Biochemist: The target is an NAD(P)-binding domain-containing protein from Pseudoleptotrichia goodfellowii: MKNSRLDYCVIRPTGFFSDISEIFKMAERGKVYLFGKGEYRMNPIHGEDLAEFCVNCIHSSEQELPVGGPEIFTQKELSQVAFKISGKKEKIVYISDKIRVLILKIGKFLMPKTKFGPVEFFLNAMSIDMVAPEYGKHKIEEYFEELKNQ

The starting design is a 93-residue minibinder: MSKKERKRLIKEMRDYFGKNEPSTLLNIFKKAKELGDDSVKRLIIEIPDADTGKIVKIELYFDLEIGYYEIKSGDLDIVFDDDDIEEFRKYLN

The predicted pose of the binder on its target:
Amino acid sequence: MKNSRLDYCVIRPTGFFSDISEIFKMAERGKVYLFGKGEYRMNPIHGEDLAEFCVNCIHSSEQELPVGGPEIFTQKELSQVAFKISGKKEKIVYISDKIRVLILKIGKFLMPKTKFGPVEFFLNAMSIDMVAPEYGKHKIEEYFEELKNQ
Amino acid sequence: MSKKERKRLIKEMRDYFGKNEPSTLLNIFKKAKELGDDSVKRLIIEIPDADTGKIVKIELYFDLEIGYYEIKSGDLDIVFDDDDIEEFRKYLN
């Protein structure tokens, strides 16, 4: 017999530090591209903090627990940290949100689903806030320092 | 399990979950073992797959008394023991 609903937790992380490593790579290449004004917010979580949260969830009265990292950034702020750590001059290129929508429409007709699905997911994720309750101690600046020194 | 079997399973997990999620999932088992807390035997983690956009449901099961650990997601079903946890970390970095 499987465990009852009281014997488990459902953990919903908002995003991982590893998910934002591409912003750091773009900054290292000299330009970061953002849609709209770059004002949507996110608080990704470090994998070690997530692991700690998961083990500790057994003391919670809630069975469904969203979680994010300790810092909430706009996409612009995150890009600025990436430029700071990479040592590159800040160059953020803002692309009209209408172009994002156009790319979604055209891509559905012109690209195979297997190639366009990831692009569609990325473009949609850049158009909403992705914020969850804050947890953990690992900071994004420290993570970008680790990426730089790889 | 053998060293070759561990390498194969690590590759399978990376192919299924992506590069970084296997080490995070294994670290959950390691932290649970370090704390010795056996009151929760199953965790469900729901994450978006960055490559497809679909929600991936990952079930983690563990029994610290007998050293039994299991990861289930879709067709993936991996069972391992205490020794495997330490050996897997050698292959994930």
């Amino acid at each position: 017999m499987k465990n009852s609903r009281l014997d488990y937790c459902v953990i919903r992380p908002t995003g991982f530090f590893s998910d934002i490593s591409e912003i750091f790579k773009m900054a290292e290449r000299g330009k970061v591209y953002l849609f709209g004004k770059g004002e949507y917010r996110m608080n990704p979580i470090h994998g070690e903090d997530l692991a700690e949260f998961c083990v500790n969830c057994i003391h919670s009265s809630e069975q469904e627990l969203p979680v994010g990292g300790p810092e909430i950034f706009t996409q612009k702020e995150l890009s600025q940290v990436a430029f700071k750590i990479s040592g590159k001059k800040e160059k953020i290129v803002y692309i009209s949100d209408k172009i994002r929508v156009l790319i979604l429409k055209i891509g559905k007709f012109l690209m195979p689903k297997t190639k366009f699905g990831p692009v569609e997911f990325f473009l949609n994720a850049m158009s909403i806030d992705m914020v969850a309750p804050e947890y953990g101690k690992h900071k994004i600046e420290e993570y970008f320092e680790e990426l730089k020194n790889q | 399990m053998s060293k070759k079997e561990r390498k194969r399973l690590i590759k399978e997990m990376r192919d299924y979950f992506g590069k970084n999620e296997p080490s995070t999932l294994l670290n959950i088992f390691k932290k649970a073992k370090e704390l010795g807390d056996d009151s929760v035997k199953r965790l469900i983690i729901e994450i978006p797959d960055a490559d497809t956009g679909k929600i991936v449901k990952i079930e983690l099961y563990f029994d610290l008394e007998i050293g039994y650990y299991e990861i289930k997601s879709g067709d993936l079903d991996i069972v391992f023991d205490d020794d495997d946890i330490e050996e897997f970390r050698k292959y994930l970095n």

Where do they meet?

Structural biologist: The binder's first strand pairs with the target strand running from C9 to P13. Its second helix lies against the target helix carrying G47, A51, C54 and V55, and also reaches F16 and S18. However plausible they look, all the structures and binding effects here are computed, not measured.

Biochemist: What happens with L43Y+I44F, in the binder's first strand?

Structural biologist: Predicted binding is reduced, and the model cannot place the binder reliably. L43 originally rests against target C54, while I44 touches Y8 and V10 and forms backbone hydrogen bonds with C9 and I11. Two aromatic rings may crowd this pairing, though either could be responsible.

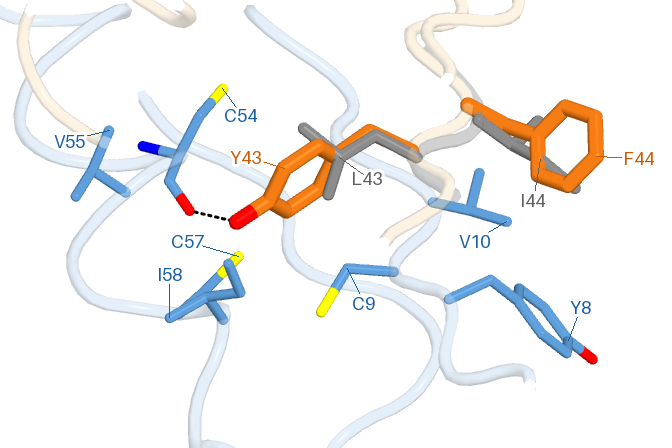
L43Y+I44F near target Y8, V10 and C54, with old side chains gray, new ones orange and target residues blue. Each close-up shows one of several predicted models, with close polar atoms joined by dashes; some don't hold up in repeat predictions, and the text doesn't count them.

Biochemist: And I44T+I45Y, in the same strand?

Structural biologist: Predicted affinity falls sharply, with no trustworthy docking. Threonine offers less hydrophobic surface to target Y8 and V10, and tyrosine may be too bulky where I45 meets target P13. The starting design remains the running best.

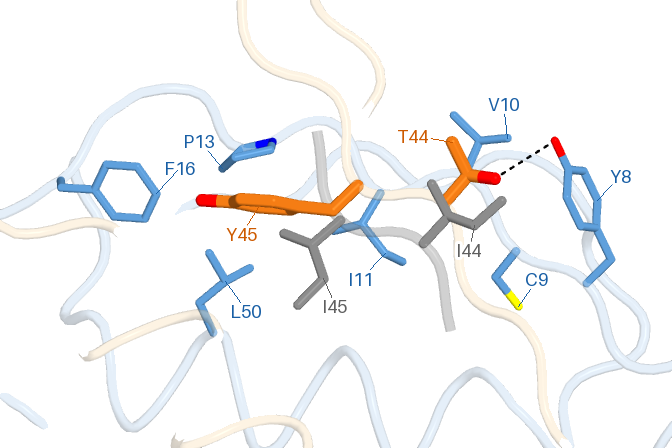
I44T+I45Y beside target Y8, V10 and P13.

Biochemist: What about N20E+K41R, in the second helix and first strand?

Structural biologist: The modelled interface improves, making this the running best. E20 keeps the asparagine's hydrogen bond to target S18, and a carboxylate may accept it more strongly. Position 41 goes from grazing target D7 to grazing L6, and binder T24 gains target L50. Neither swap can take sole credit.

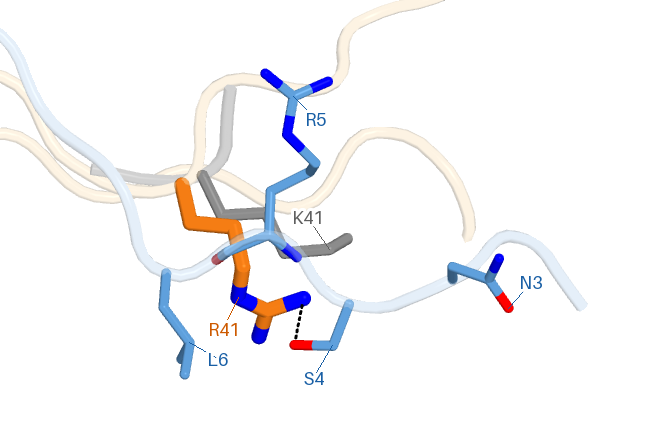
K41R near target R5 and L6.

Biochemist: How does D38Q+A50K, in the binder's loops, compare?

Structural biologist: Predicted binding is essentially unchanged, so neither swap stays. Q38 gives up a faint contact with target I58. K50 trades glancing contacts with target P118 and F121 for a salt bridge to D19, whose attraction may be offset by the cost of shedding water.

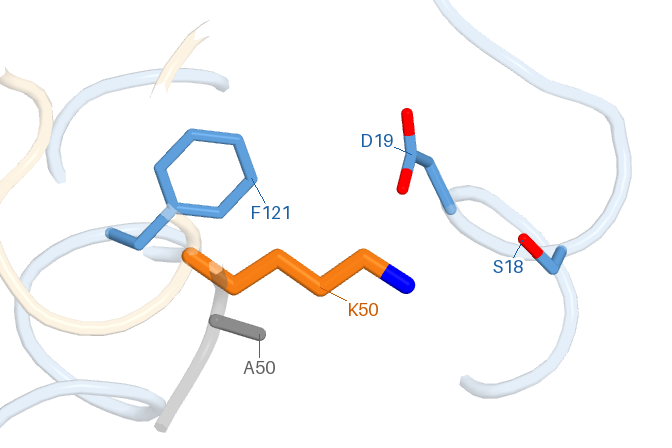
A50K with target S18, D19 and F121.

Biochemist: Take K31R+T52W, in the second helix and a loop.

Structural biologist: Predicted affinity holds level, and the running best stands. K31 touches target A51 and E52, whereas R31 touches A51 and V55. Tryptophan takes a previously unengaged position onto target F121, N124, A125 and I128, yet that extra contact brings no net gain.

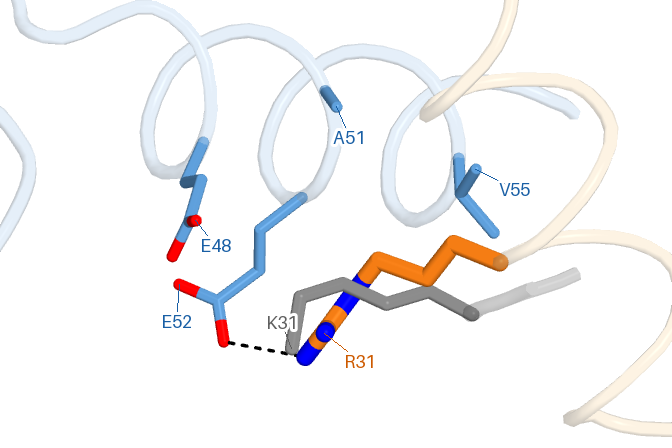
K31R beside target A51, E52 and V55.

Biochemist: What does E20N+E46N do?

Structural biologist: The modelled interface deteriorates severely, leaving no dependable placement. In the first strand, E46 pairs with the target I11 backbone, touches V10 and forms a salt bridge with R12, which neutral asparagine cannot do. That is the likelier culprit, since the starting design docks with N20, but the swaps are not separated.

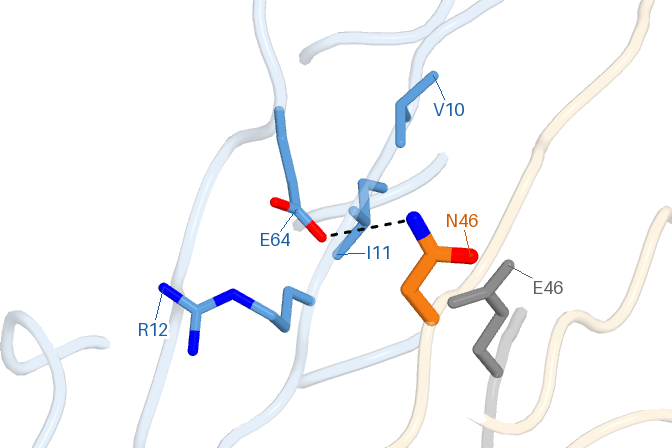
E46N near target V10, I11 and R12.

Biochemist: And the loop swaps S39G+E65D?

Structural biologist: They leave predicted binding about where it is and are dropped. Neither position holds a lasting contact with the target, before or after.

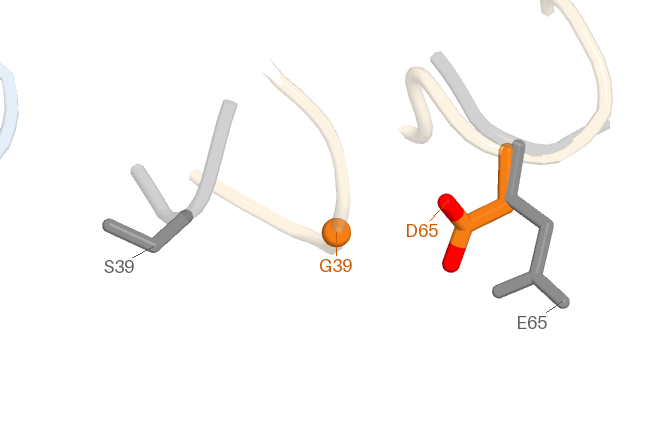
S39G+E65D, with the old binder laid onto the new pose and no target residue close enough to draw.

Biochemist: What about I10A+K31L, one in each of the first two helices?

Structural biologist: Predicted affinity rises, and both join the running best. Position 31 moves from target A51 and E52 to A51 and V55, a nonpolar patch that should suit leucine. Arginine reaches the same pair without benefit, so hydrophobicity may matter. Position 10 stays off the target, though an indirect effect is possible.

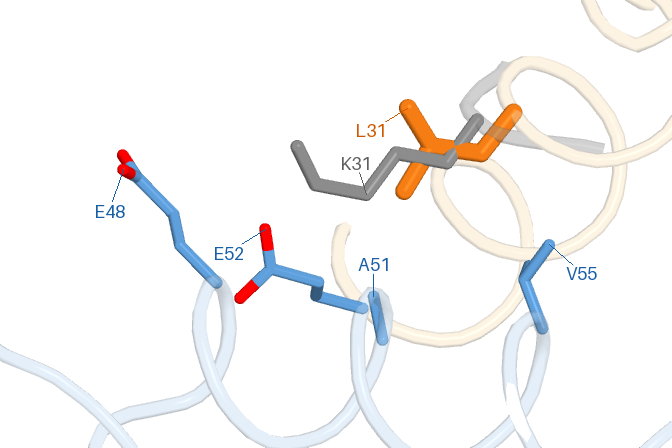
K31L against target A51, E52 and V55.

Biochemist: How does L31I+I44T fare?

Structural biologist: It is less likely to bind, by the model, and is discarded. I31 keeps target A51 and V55 and adds E52. T44 retains the backbone bonds and target V10 but loses Y8, and binder D37 loses its hydrogen bond to target H59. Either those losses or isoleucine's branching within a helix could contribute.

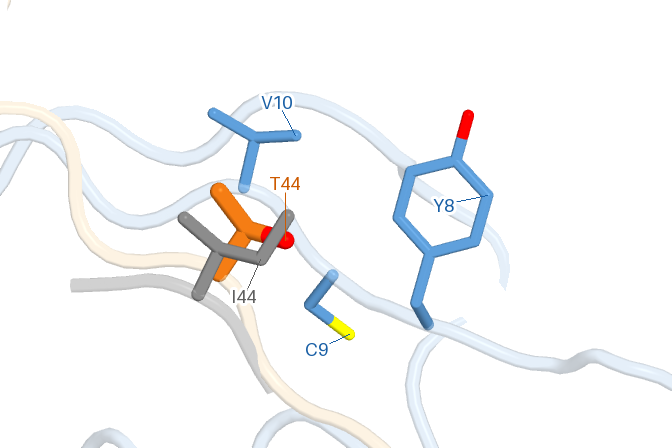
I44T beside target Y8, C9 and V10.

Biochemist: And I28P+D51A, in the second helix and a loop?

Structural biologist: Predicted binding is greatly reduced, and no convincing complex emerges. I28 sits against target A51 and C54, while binder D51 only brushes target P118. Proline lacks the backbone NH that a helix needs, so distortion of this contact helix is a reasonable guess.

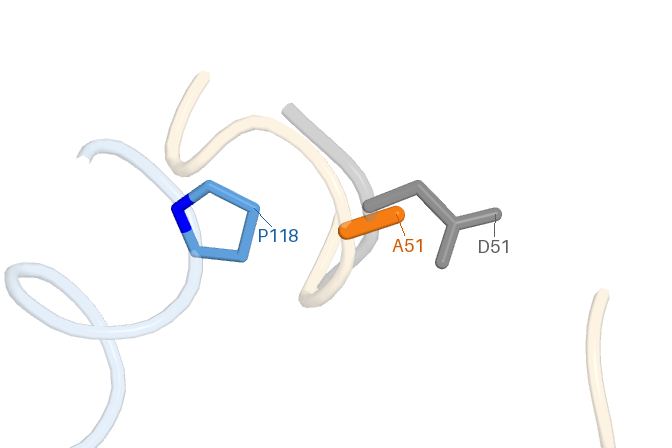
D51A near target P118, with the variant laid onto the earlier design's pose.

Biochemist: What comes of R42K+I44L, in the first strand?

Structural biologist: There is no real change in predicted affinity, and the running best stays. K42 keeps target Y8 and adds L6, while binder E20 loses some contact with S18. L44 preserves the backbone bonds and target V10 but loses Y8, so that loss alone may not explain the threonine result.

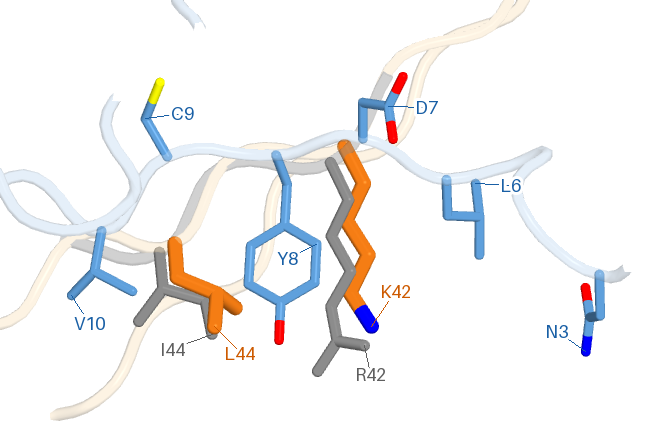
R42K+I44L along target L6, Y8 and V10.

Biochemist: And L35Y+I44R, in the second helix and first strand?

Structural biologist: The modelled interface is no better or worse, so both are set aside. Y35 covers target V55 as leucine does. R44 also loses target Y8 while keeping V10 and the backbone bonds. Its long aliphatic stem may substitute for isoleucine, and backbone pairing needs no particular side chain.

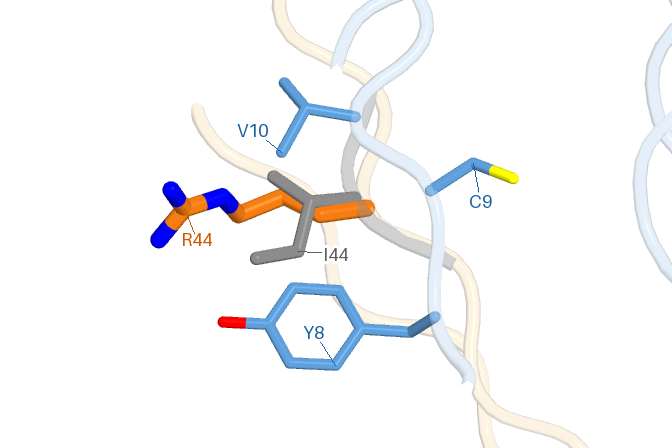
I44R next to target Y8, C9 and V10.

Biochemist: What about I28L+A50R?

Structural biologist: Predicted affinity falls, and the pair is dropped. L28 touches target A51 and C54 just as isoleucine does, while R50 exchanges a slight touch on target P118 for a salt bridge to D19. The contacts don't explain the decline, but that bridge again comes without a gain.

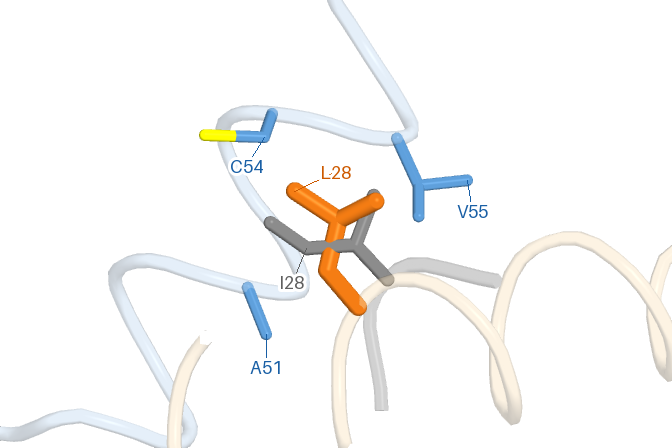
I28L facing target A51, C54 and V55.

Biochemist: Take I47F+G53R, in the first and second strands.

Structural biologist: Predicted binding is about the same, so neither is kept. F47 holds target F16 but loses P13, and position 53 goes from skimming target F121 to contacting G117. Binder E20 and E21 gain hydrogen bonds to target Y143 and S18, respectively. Gains and losses may cancel.

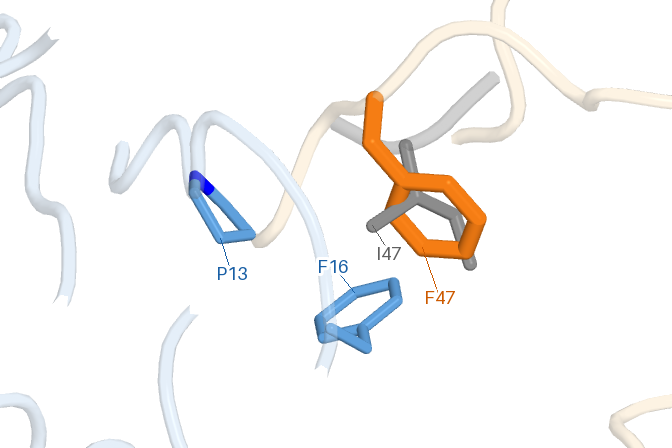
I47F with target P13 and F16.

Biochemist: And L9K+T24I, in the first two helices?

Structural biologist: Predicted affinity hardly moves, leaving the running best in place. Position 9 is off the target either way. I24 adds target F16 to threonine's G47 and L50 contacts, and binder E20 hydrogen-bonds to S18. This spot seems to accept a larger nonpolar group without needing one.

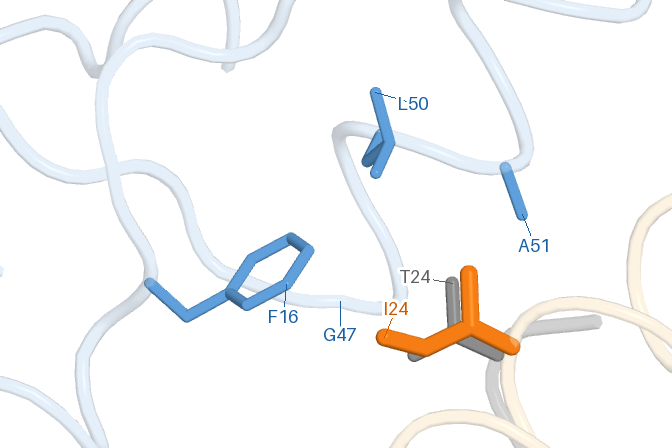
T24I among target F16, G47 and L50.

Biochemist: What does I28Y+V40D give, in the second helix and first strand?

Structural biologist: It is about as likely to bind, by the model, and is not carried forward. Y28 leaves target A51, keeps C54 and reaches V55 and I58. The previously unengaged position 40 now grazes target D7. Binder residues 41 to 43 gain contacts with target S60 and C9, but I47 loses P13, suggesting a rearrangement of similar quality.

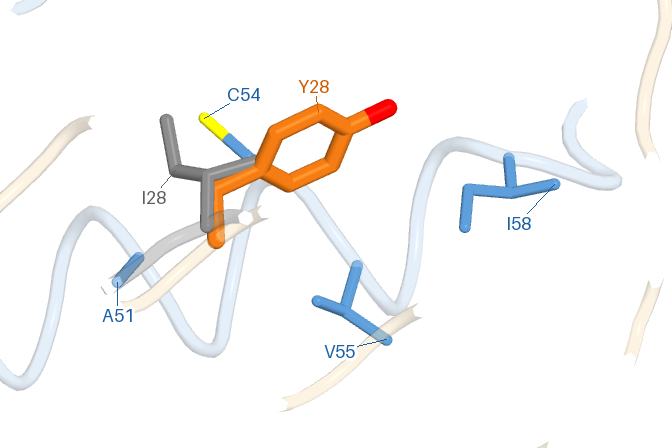
I28Y near target C54, V55 and I58.

Biochemist: And P48I+E59D, in the first and second strands?

Structural biologist: Predicted binding is improved, and this becomes the running best. I48 meets target F121 as proline does, but offers a branched hydrophobic side chain and a backbone NH, which may suit the strand better. Position 59 remains off the target, while binder R41 and Y61 gain target H59 and L6, respectively. Each swap's share is unresolved.

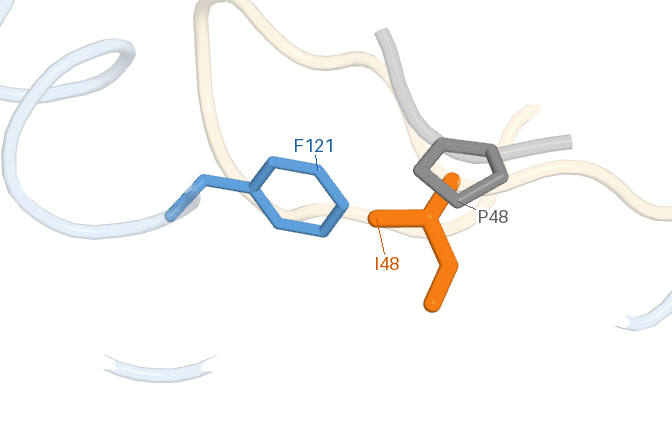
P48I against target F121.

Biochemist: What about I47Y+F62L, in the same two strands?

Structural biologist: The modelled interface improves, and both are kept. Y47 holds target P13 and F16, surfaces suited to an aromatic ring, whereas the phenylalanine design loses P13. L62 largely withdraws from target I58. Binder R42 gains a backbone bond to target C9, and L43 gains I11 and C57, although R41 loses H59 and E46 loses V10. The strand may seat better, through either swap.

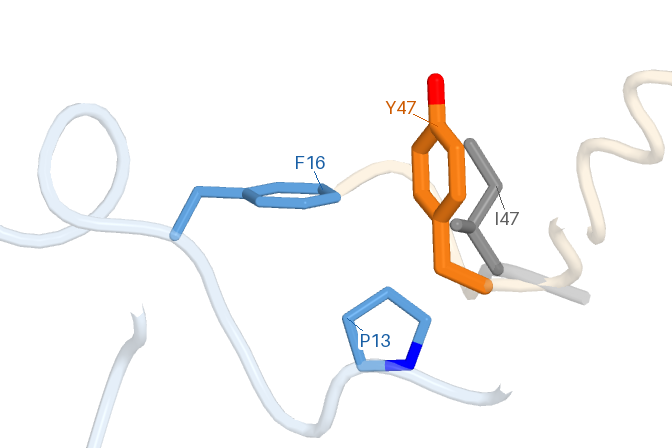
I47Y beside target P13 and F16.

Biochemist: Which design is best overall?

Structural biologist: That one, carrying I10A+N20E+K31L+K41R+I47Y+P48I+E59D+F62L. It has a confidently modelled interface and far better predicted binding than the start.

Its sequence is: MSKKERKRLAKEMRDYFGKEEPSTLLNIFKLAKELGDDSVRRLIIEYIDADTGKIVKIDLYLDLEIGYYEIKSGDLDIVFDDDDIEEFRKYLN

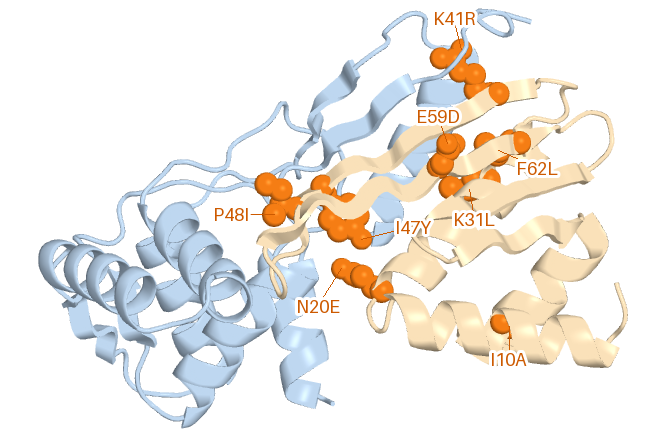
The final complex, with the target pale blue, the binder pale orange and side chains that differ from the start as orange spheres.

Biochemist: So what does this target want from a binder?

Structural biologist: The predictions favor a strand whose positions 42, 44 and 46 pair with the backbone of target C9 and I11. Along it, they favor aliphatic side chains at 43 and 45 for target C54 and P13, glutamate at 46 for R12, tyrosine at 47 for P13 and F16, and isoleucine at 48 for F121. Position 44, over target V10, accommodates isoleucine, leucine or arginine, and arginine at 41 reaches target L6, I58 and S60.

On the helix, they favor hydrophobic residues at 28, 31 and 35 against target A51, C54 and V55, threonine or isoleucine at 24, and glutamate at 20 for target S18.

Since every swap comes paired, the warnings are tentative. The predictions argue against proline at 28, losing the charge at 46, aromatic rings at 43 to 45 and threonine at 44. Extra loop contacts, including a salt bridge to target D19, bring no predicted gain.